# Mutating a nanobody against a Paenibacillus DUF6953 protein

The starting design is a 122-residue nanobody that sits against a helix and the neighboring strands of its target, a DUF6953 family protein from Paenibacillus.

Target: MNAKQVAMWLYNKVLDEEVVFQYHAVREIEEKFGEKFVYINKNGNKAINEKVTKAFREINVEGKVQWDALGYKWVLMLSDDEAEDLLKKL

Starting design: QVQLQESGGGLVQAGGSLRLSCAVSGSTFNIRVTGWYRQAPGKQREFVASITSSGRTSYRDSVKGRFTISRDNAKNTVYLQMNSLKPEDTAVYYCNALYQSNSGRRSVTVYWGQGTQVTVSS

The two are predicted to dock like this:
């Protein structure tokens, strides 16, 4: 597993679950892929390795996934087609 | 919160043109699509045009080729250029927007403007 493969796994998890909390993703990444993909940040908290988060941002170029800094979670956004359909129904 | 304010309506002769504006303020980053609807007296409100956050546009068949929706991101304003106006285009025109909160894909709200009157005289 390299950082790009872990980032793709995280991206697909958000596509499947629609909301993914950071603390849960950190735990699963360490358990499934190993300690090299997590680190202890300057505040003493486990965080996802920066090579993984960089790769995630590169995968997410169309903005399908949005980071919620207040809730510490990733959120799946509506597609253009879904948004147009909802606007027309409402 | 999102607020929408229409402007640019008025009286115009058939064959003429008007440009409607929809100024959008508030938490604009999460707006997924903005649209124009219209309602003539005694009729149901109907879709006119929409533009998504990516810039994709859609039109009601009866306005294709005559109306153009566009967006100026620097001004947070969506426009409806209406050309070759016909008396049957007479209506109150409303802009609206679909907002998605950070709570998930199903957490959506539609905001409406107050409307602007367009009257096309024969």
């Amino acid at each position: 597993m390299n950082a790009k493969q872990v980032a793709m796994w995280l991206y697909n998890k958000v596509l499947d679950e629609e909301v993914v909390f950071q603390y849960h993703a950190v735990r699963e990444i360490e358990e499934k892929f190993g300690e090299k993909f997590v680190y202890i940040n300057k505040n003493g908290n486990k965080a996802i390795n920066e090579k993984v988060t960089k790769a995630f941002r590169e995968i997410n170029v169309e903005g399908k996934v949005q980071w919620d800094a207040l809730g510490y979670k990733w959120v799946l956004m509506l597609s253009d087609d879904e948004a147009e359909d909802l606007l027309k129904k409402l | 919160q999102v607020q929408l304010q229409e402007s640019g309506g008025g009286l115009v002769q058939a064959g003429g043109s008007l440009r409607l504006s929809c100024a959008v303020s508030g938490s604009t980053f999460n707006i997924r699509v903005t649209g124009w609807y219209r309602q003539a007296p005694g009729k149901q409100r109907e879709f006119v045009a929409s533009i998504t956050s990516s810039g994709r546009t859609s039109y009601r068949d009866s306005v294709k080729g005559r109306f153009t929706i566009s967006r100026d991101n620097a001004k947070n304003t969506v426009y409806l250029q209406m050309n070759s106006l016909k008396p049957e285009d007479t209506a109150v025109y409303y802009c609206n927007a679909l907002y998605q909160s950070n709570s998930g894909r199903r957490s959506v709200t539609v905001y409406w403007g107050q409307g602007t009157q367009v009257t096309v005289s024969s």

All structures and binding outcomes here are computed predictions, not laboratory measurements. Numbering runs sequentially along each chain, without an antibody scheme, and residues belong to the binder unless marked as the target's.

CDR2 meets the helix's acidic residues, target Asp80, Asp81 and Glu84. Val33, Asn96, Leu98 and Val110 gather around target Leu87, while framework residues Tyr37 and Phe47 meet the helix's far end. In CDR3, Gln100 hydrogen-bonds to the target backbone at Leu76 and Leu78.

## Candidate 1

Arg105 forms salt bridges with target Glu18 and Glu82, while Arg106 has no lasting contact. In which direction do histidine in place of Arg105 and tryptophan in place of Arg106 push binding?

Upward, by prediction, and this becomes the parent sequence. His105 hydrogen-bonds to the target's Glu82 and Leu76 backbone, and Trp106 lies against target Leu78, Glu82 and Leu86. Covering those leucines may outweigh the lost salt bridges, though neither mutation is tested alone.

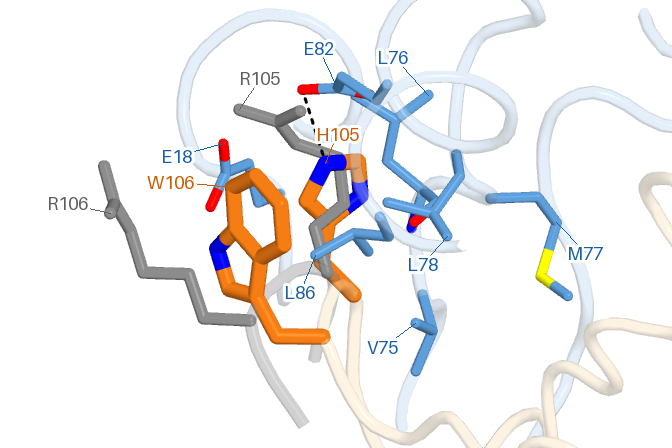
His105 and Trp106 (orange) replace arginines (gray) near target Glu18, Leu78, Glu82 and Leu86 (blue). Dashes in these pictures mark polar contacts in a single prediction; the text counts only contacts that most of the models share.

## Candidate 2

Ser50 grazes target Glu84, Ser54 hydrogen-bonds to target Asp80, and Leu98 rests against target Leu86 and Leu87. How is binding affected by threonine in place of Ser50, tryptophan in place of Ser54 and glycine in place of Leu98?

Very negatively, the model predicts. Thr50 reaches target Leu87, and Trp54 meets target Gly63, Met77 and Asp80 but lacks the hydrogen bond. Gly98 hardly reaches the leucines, possibly leaving a hydrophobic gap.

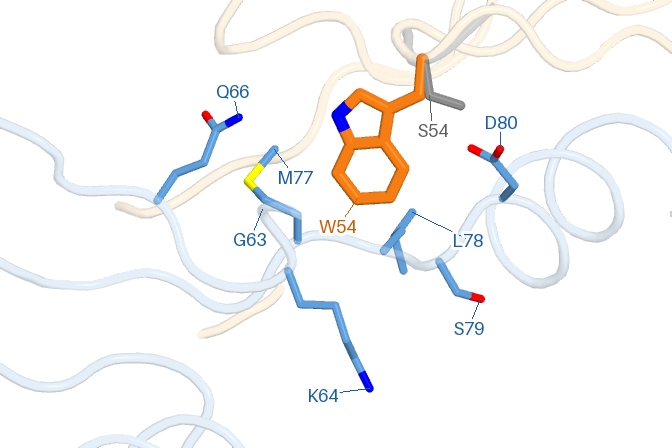
Tryptophan in place of Ser54 near target Gly63, Met77 and Asp80, with the old binder laid onto the new pose.

## Candidate 3

Leu98 contacts target Leu86 and Leu87. Is binding preserved, improved or reduced with phenylalanine in place of Leu98?

Predicted binding is sharply reduced, and the model finds no reliable placement for the binder. Both side chains are hydrophobic, so the ring's size or shape is the likely problem.

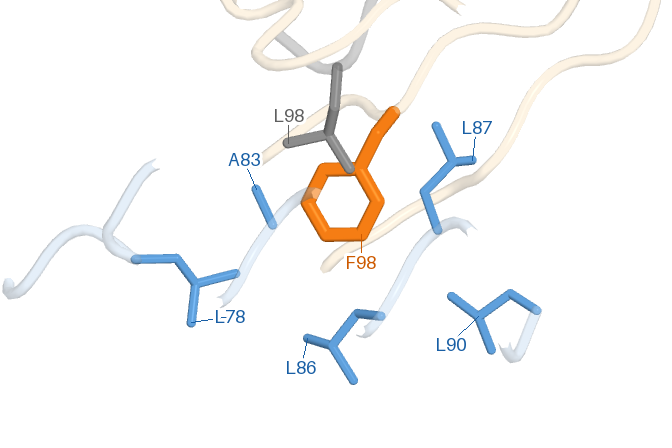
Phenylalanine in place of Leu98 among target Ala83, Leu86 and Leu87.

## Candidate 4

Ser53 only brushes target Asp80. How does the candidate with arginine in place of Ser53 stack up against the parent sequence?

Ahead of it in predicted binding, so the mutation is kept. Arg53 also only brushes target Asp80, and its contacts do not explain the gain. Longer-range attraction to the acidic helix is one possibility. Elsewhere, Phe29 gains target Gly63 and Gln66.

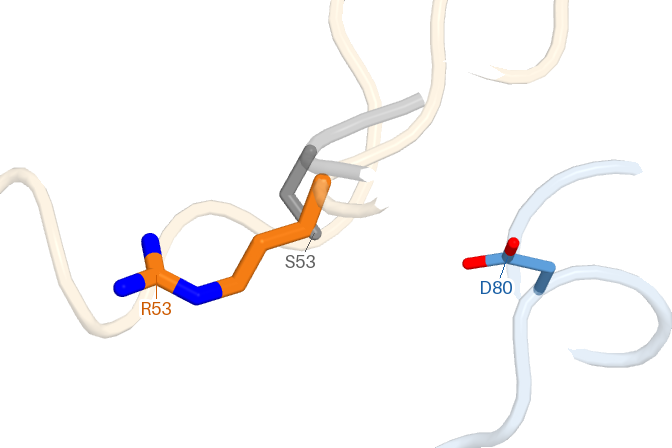
Arginine in place of Ser53 beside target Asp80.

## Candidate 5

Arg32 leans on target Met77, Gln100 bonds to the target backbone at Leu76 and Leu78, and Val110 meets target Leu90. Is binding diminished with threonine in place of Arg32, phenylalanine in place of Gln100 and glutamine in place of Val110?

Yes, greatly in the prediction, which yields no trustworthy complex. Phenylalanine cannot make glutamine's side-chain hydrogen bonds, a plausible cause, though the other mutations may contribute.

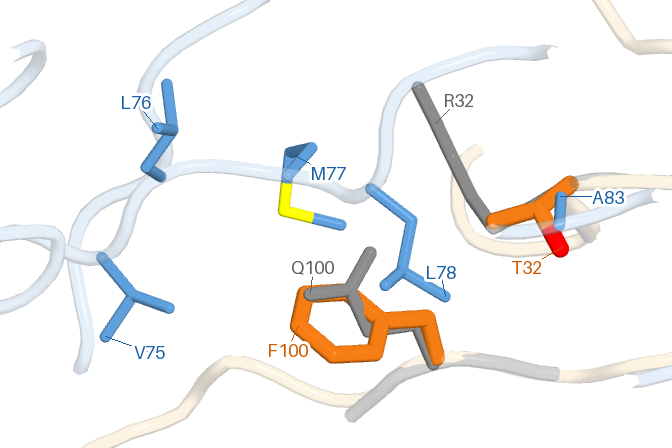
Phe100 and Thr32 near target Leu76, Met77 and Leu78, with the candidate laid onto the earlier pose.

## Candidate 6

Thr52 hydrogen-bonds to target Asp80 and touches target Glu84, while the backbone of Ser103 bonds to target Lys73. Which way do serine in place of Thr52 and asparagine in place of Ser103 push binding?

Steeply downward in the model, with the pose left uncertain. Serine keeps the hydroxyl, so threonine's methyl group may matter, or Asn103 may disturb its loop.

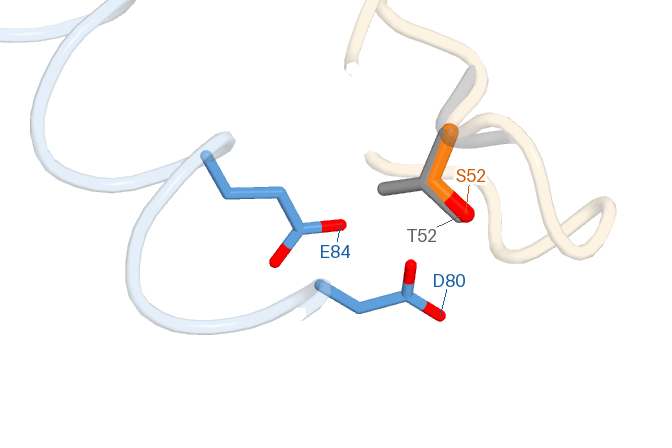
Serine in place of Thr52 near target Asp80 and Glu84, laid onto the earlier pose.

## Candidate 7

Ser50 skims target Leu87, Thr52 bonds to target Asp80, and His105 nestles among target Glu18, Leu76, Leu78 and Glu82. How is binding affected by valine in place of Ser50 and asparagine in place of both Thr52 and His105?

The predicted effect is strongly negative, and no dependable pose emerges. Asparagine can hydrogen-bond, but perhaps without the geometry these sites need.

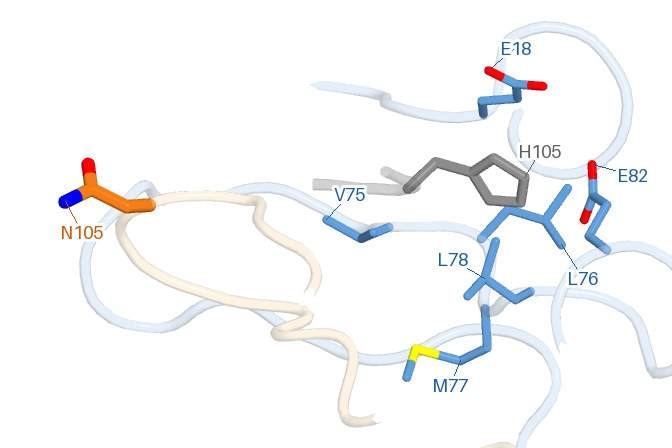
Asparagine in place of His105 near target Glu18, Leu76 and Glu82, laid onto the earlier pose.

## Candidate 8

Thr34 grazes target Leu87, Ser54 bonds to target Asp80, and the Ser103 backbone bonds to target Lys73. Is binding preserved, improved or reduced with valine in place of Thr34, tyrosine in place of Ser54 and glycine in place of Ser103?

Much reduced, according to a model that cannot settle the complex. As in candidate 2, a bulky ring at position 54 may suit target Asp80 poorly, but neither candidate isolates it.

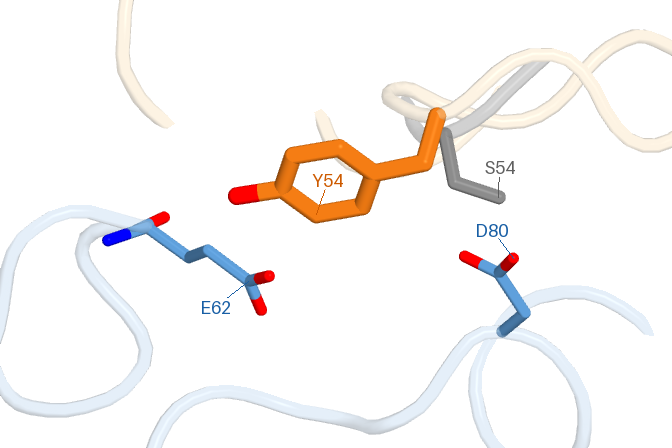
Tyrosine in place of Ser54 near target Glu62 and Asp80, laid onto the earlier pose.

## Candidate 9

Gly104 brushes target Val75, while His105 and Trp106 both contact target Leu78 and Glu82. With serine in place of Gly104 and arginine in place of both His105 and Trp106, how does this candidate compare with the parent sequence?

Far behind it in predicted binding. Arg105 recovers its salt bridges to target Glu18 and Glu82, but Arg106 finds no steady partner. Charge pairing apparently cannot offset losing the tryptophan, the glycine or both.

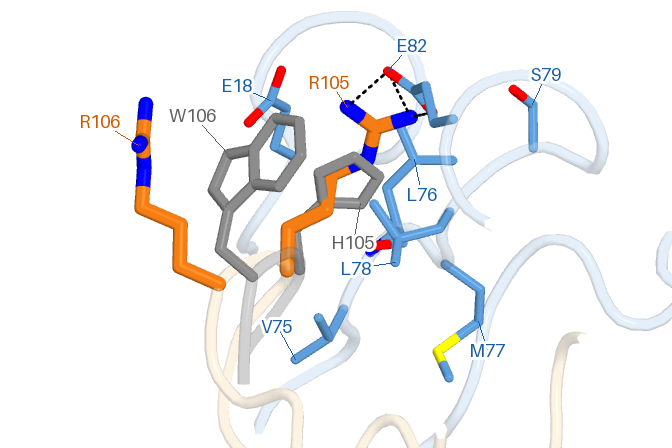
Arginines in place of His105 and Trp106 near target Glu18, Leu78 and Glu82.

## Candidate 10

Ser54 bonds to target Asp80, and the Ser103 backbone to target Lys73. Asn102 touches the target's Gln66 and Asp68 and bonds to its Trp67 backbone. Is binding diminished with asparagine in place of Ser54, leucine in place of Asn102 and glycine in place of Ser103?

No, predicted binding is enhanced, and all three carry forward. Asn54 keeps the hydrogen bond and adds contact with target Asp80. Leu102 loses the bond to target Trp67 but gains target Val75 and Met77, and its backbone takes over the bond to target Lys73. Covering this hydrophobic patch may help, though the credit cannot be divided.

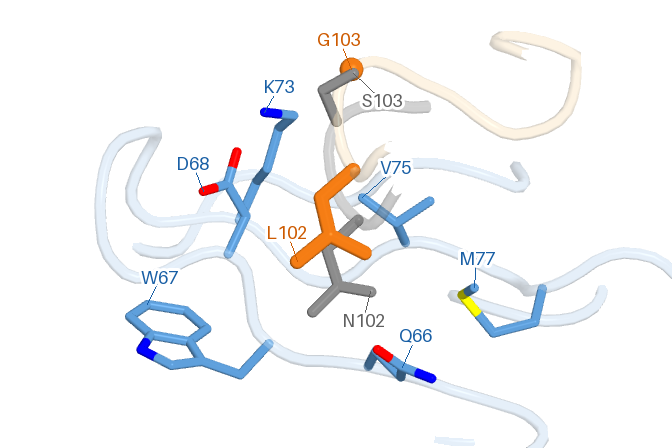
Leu102 and Gly103 beside target Gln66, Asp68, Lys73, Val75 and Met77.

## Candidate 11

Arg56 forms salt bridges with target Asp81 and Glu84. In which direction does asparagine in place of Arg56 push binding?

Nowhere much: the prediction stays about level, and the parent sequence stands. Asn56 hydrogen-bonds to target Asp80, and Ser58 regains a bond to target Glu84. These may compensate, or the salt bridges may be worth little, as is common near solvent.

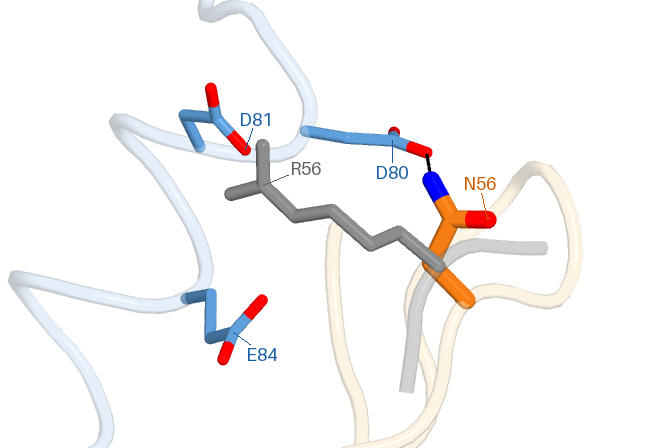
Asparagine in place of Arg56 near target Asp80, Asp81 and Glu84.

## Candidate 12

Asn96 rests against target Leu87, and Leu98 against target Leu86. How is binding affected by leucine in place of Asn96 and valine in place of Leu98?

Very negatively, as computed. Both new residues contact target Leu87, and Val98 keeps target Leu86, yet Trp106 loses target Leu78 and Glu82. Reshaping the base of CDR3 may displace the rest of the loop.

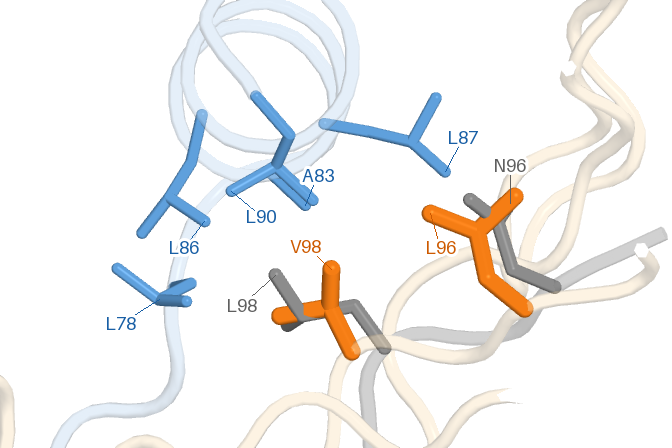
Leu96 and Val98 near target Leu86, Leu87 and Leu90.

## Candidate 13

Phe29 skims target Gln66, Thr52 bonds to target Asp80, and Gly104 grazes target Val19 and Val75. Is binding preserved, improved or reduced with leucine in place of Phe29, asparagine in place of Thr52 and lysine in place of Gly104?

Heavily reduced, by prediction. Leu29 has no stable contact, Asn52 loses the hydrogen bond, and Lys104 hardly reaches the target. A new salt bridge from Arg32 to target Asp80 seems insufficient compensation.

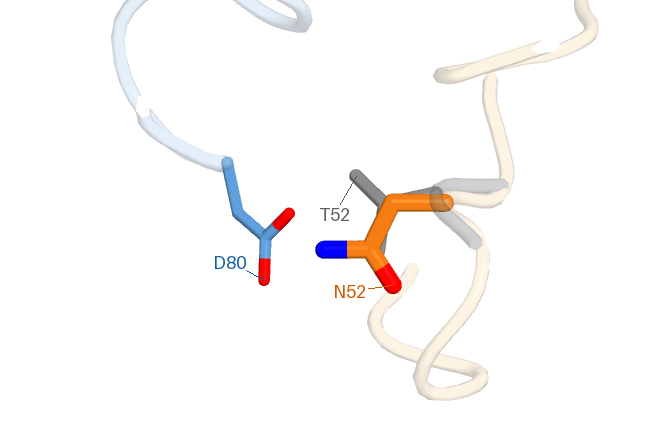
Asparagine in place of Thr52 beside target Asp80, with the old binder laid onto the new pose.

## Candidate 14

Gly104 has only faint contact with target Val19 and Val75. How does arginine in place of Gly104 stack up against the parent sequence?

Far behind in modelled binding. Arg104 merely brushes target Glu18. Phe29 gains contacts, while Tyr37 loses target Lys88 and Leu90, suggesting that the binder shifts. Glycine may permit a turn that residues with side chains disfavor, consistent with candidates 9 and 13.

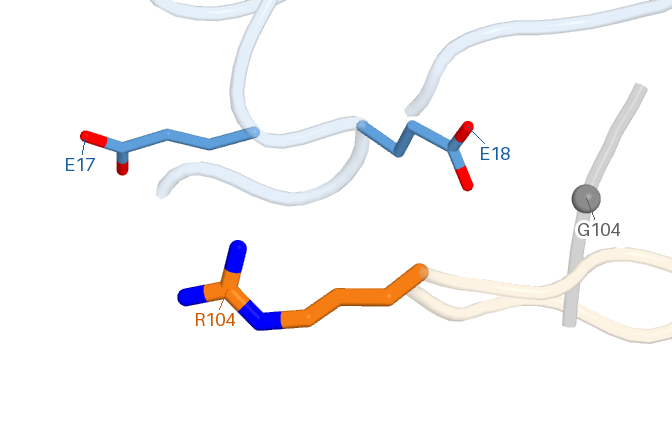
Arginine in place of Gly104 near target Glu17 and Glu18, with the old binder laid onto the new pose.

## Candidate 15

Phe29 grazes target Gln66, Arg32 lies against target Met77, and Leu98 meets target Leu86. Is binding diminished with arginine in place of Phe29, tyrosine in place of Arg32 and glycine in place of Leu98?

Yes, severely in the prediction, with no credible placement. Losing Leu98 is the leading suspect, since every replacement tried there accompanies a large decline.

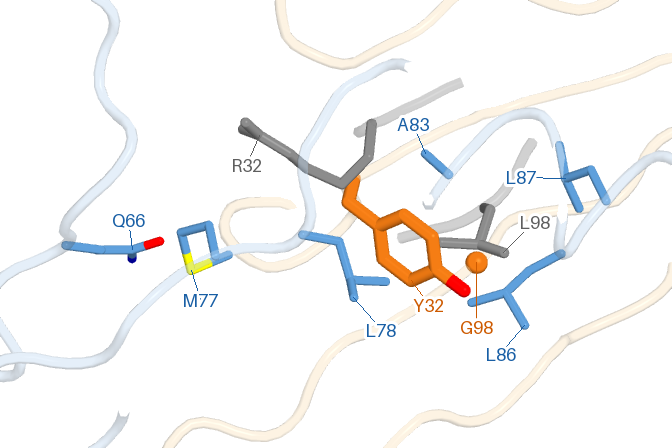
Tyr32 and Gly98 near target Met77, Leu86 and Leu87.

## Candidate 16

Thr34 and Gly35 lightly touch target Leu87, and Gly103 skims target Lys73. Which way do glycine in place of Thr34, proline in place of Gly35 and asparagine in place of Gly103 push binding?

Far downward, the model predicts, leaving the complex unresolved. Proline lacks a backbone hydrogen-bond donor and may disrupt the nanobody's own strand.

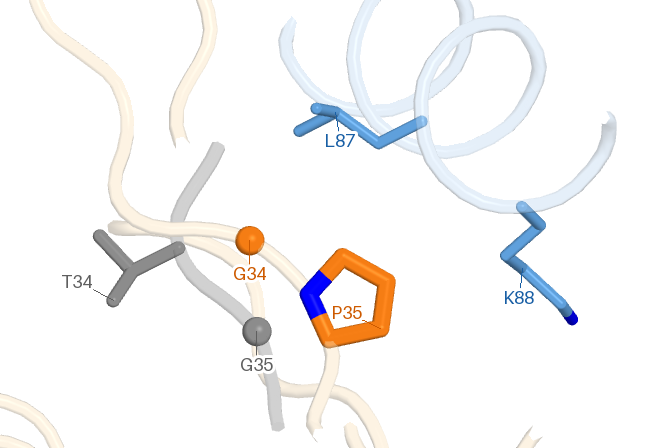
Gly34 and Pro35 near target Leu87 and Lys88.

## Candidate 17

Leu102 covers target Val75 and Met77, His105 bonds to target Leu76 and Glu82, and Trp106 covers target Leu78 and Leu86. How is binding affected by phenylalanine in place of Leu102, leucine in place of His105 and arginine in place of Trp106?

Predicted binding suffers greatly. Phe102 loses target Met77, Leu105 exchanges histidine's hydrogen bonds for a backbone bond to target Glu18, and Arg106 leaves the leucines. As in candidate 9, losing tryptophan probably contributes.

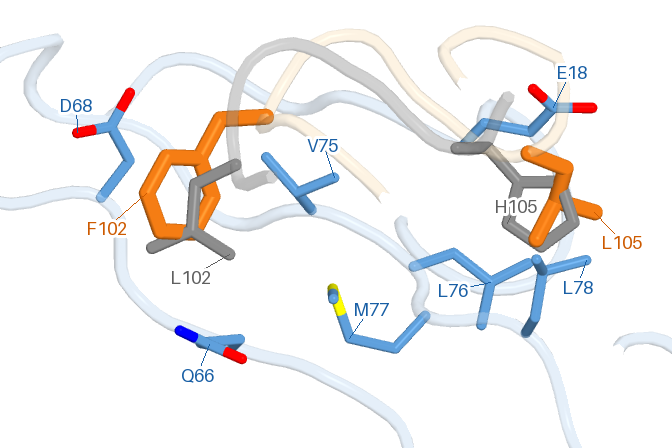
Phe102 and Leu105 near target Glu18, Val75, Leu76 and Met77.

## Candidate 18

Ser101 makes no lasting target contact. Is binding preserved, improved or reduced with aspartate in place of Ser101?

Roughly preserved in the prediction, and the parent sequence keeps its serine. Asp101 also stays clear of the target, which probably explains why the charge is tolerated.

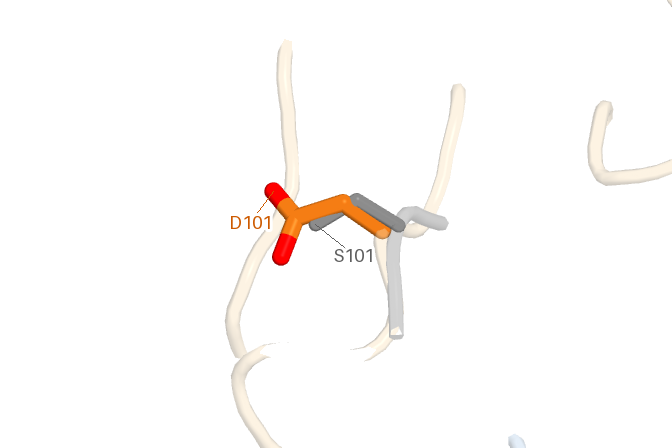
Aspartate in place of Ser101, with no target residue close enough to draw.

## Candidate 19

Gly35 brushes target Leu87, Gly103 target Lys73, and Gly104 target Val19 and Val75. With alanine in place of Gly35, isoleucine in place of Gly103 and lysine in place of Gly104, how does this candidate stack up against the parent sequence?

Far behind on computed binding. None of the new side chains makes firm contact, and Tyr37 loses its bonds to the target backbone at Leu87 and Lys88. Crowding or strain where the glycines sat may be responsible.

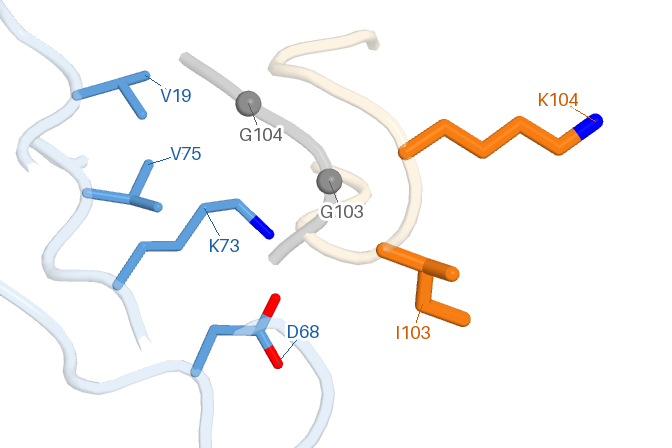
Ile103 and Lys104 near target Val19, Asp68, Lys73 and Val75.

## What this target wants

The best design is candidate 10, whose predicted binding is far better than the starting design's. It carries Arg53, Asn54, Leu102, Gly103, His105 and Trp106.

Final design: QVQLQESGGGLVQAGGSLRLSCAVSGSTFNIRVTGWYRQAPGKQREFVASITRNGRTSYRDSVKGRFTISRDNAKNTVYLQMNSLKPEDTAVYYCNALYQSLGGHWSVTVYWGQGTQVTVSS

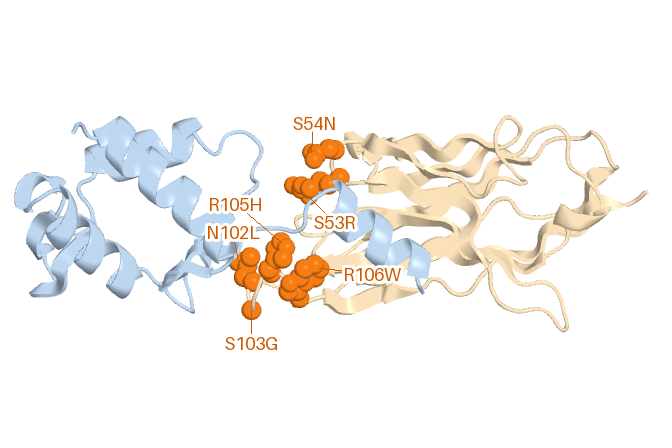
The final complex, with the target pale blue, the binder pale orange and side chains that differ from the start as orange spheres.

The predictions favor well-fitted hydrophobic side chains: Leu98 against target Leu86, Trp106 over target Leu78 and Leu86, and Leu102 across target Val75 and Met77. Val33, Tyr37, Phe47 and Val110 enclose the far end of the helix.

They also favor precisely placed hydrogen bonds, from Gln100 and Tyr37 to the target backbone, from His105 to target Leu76 and Glu82, and from Thr52 and Asn54 to target Asp80. Arginine helps at position 53, whereas the salt bridges of Arg56 appear replaceable.

The clearest things to avoid are phenylalanine at binder position 98 and arginine at 104, each heavily penalized on its own. Grouped mutations suggest, less firmly, avoiding other replacements of Leu98, Gly104 or Thr52, aromatic rings at 54, anything larger than glycine at 35, and arginine in place of Trp106.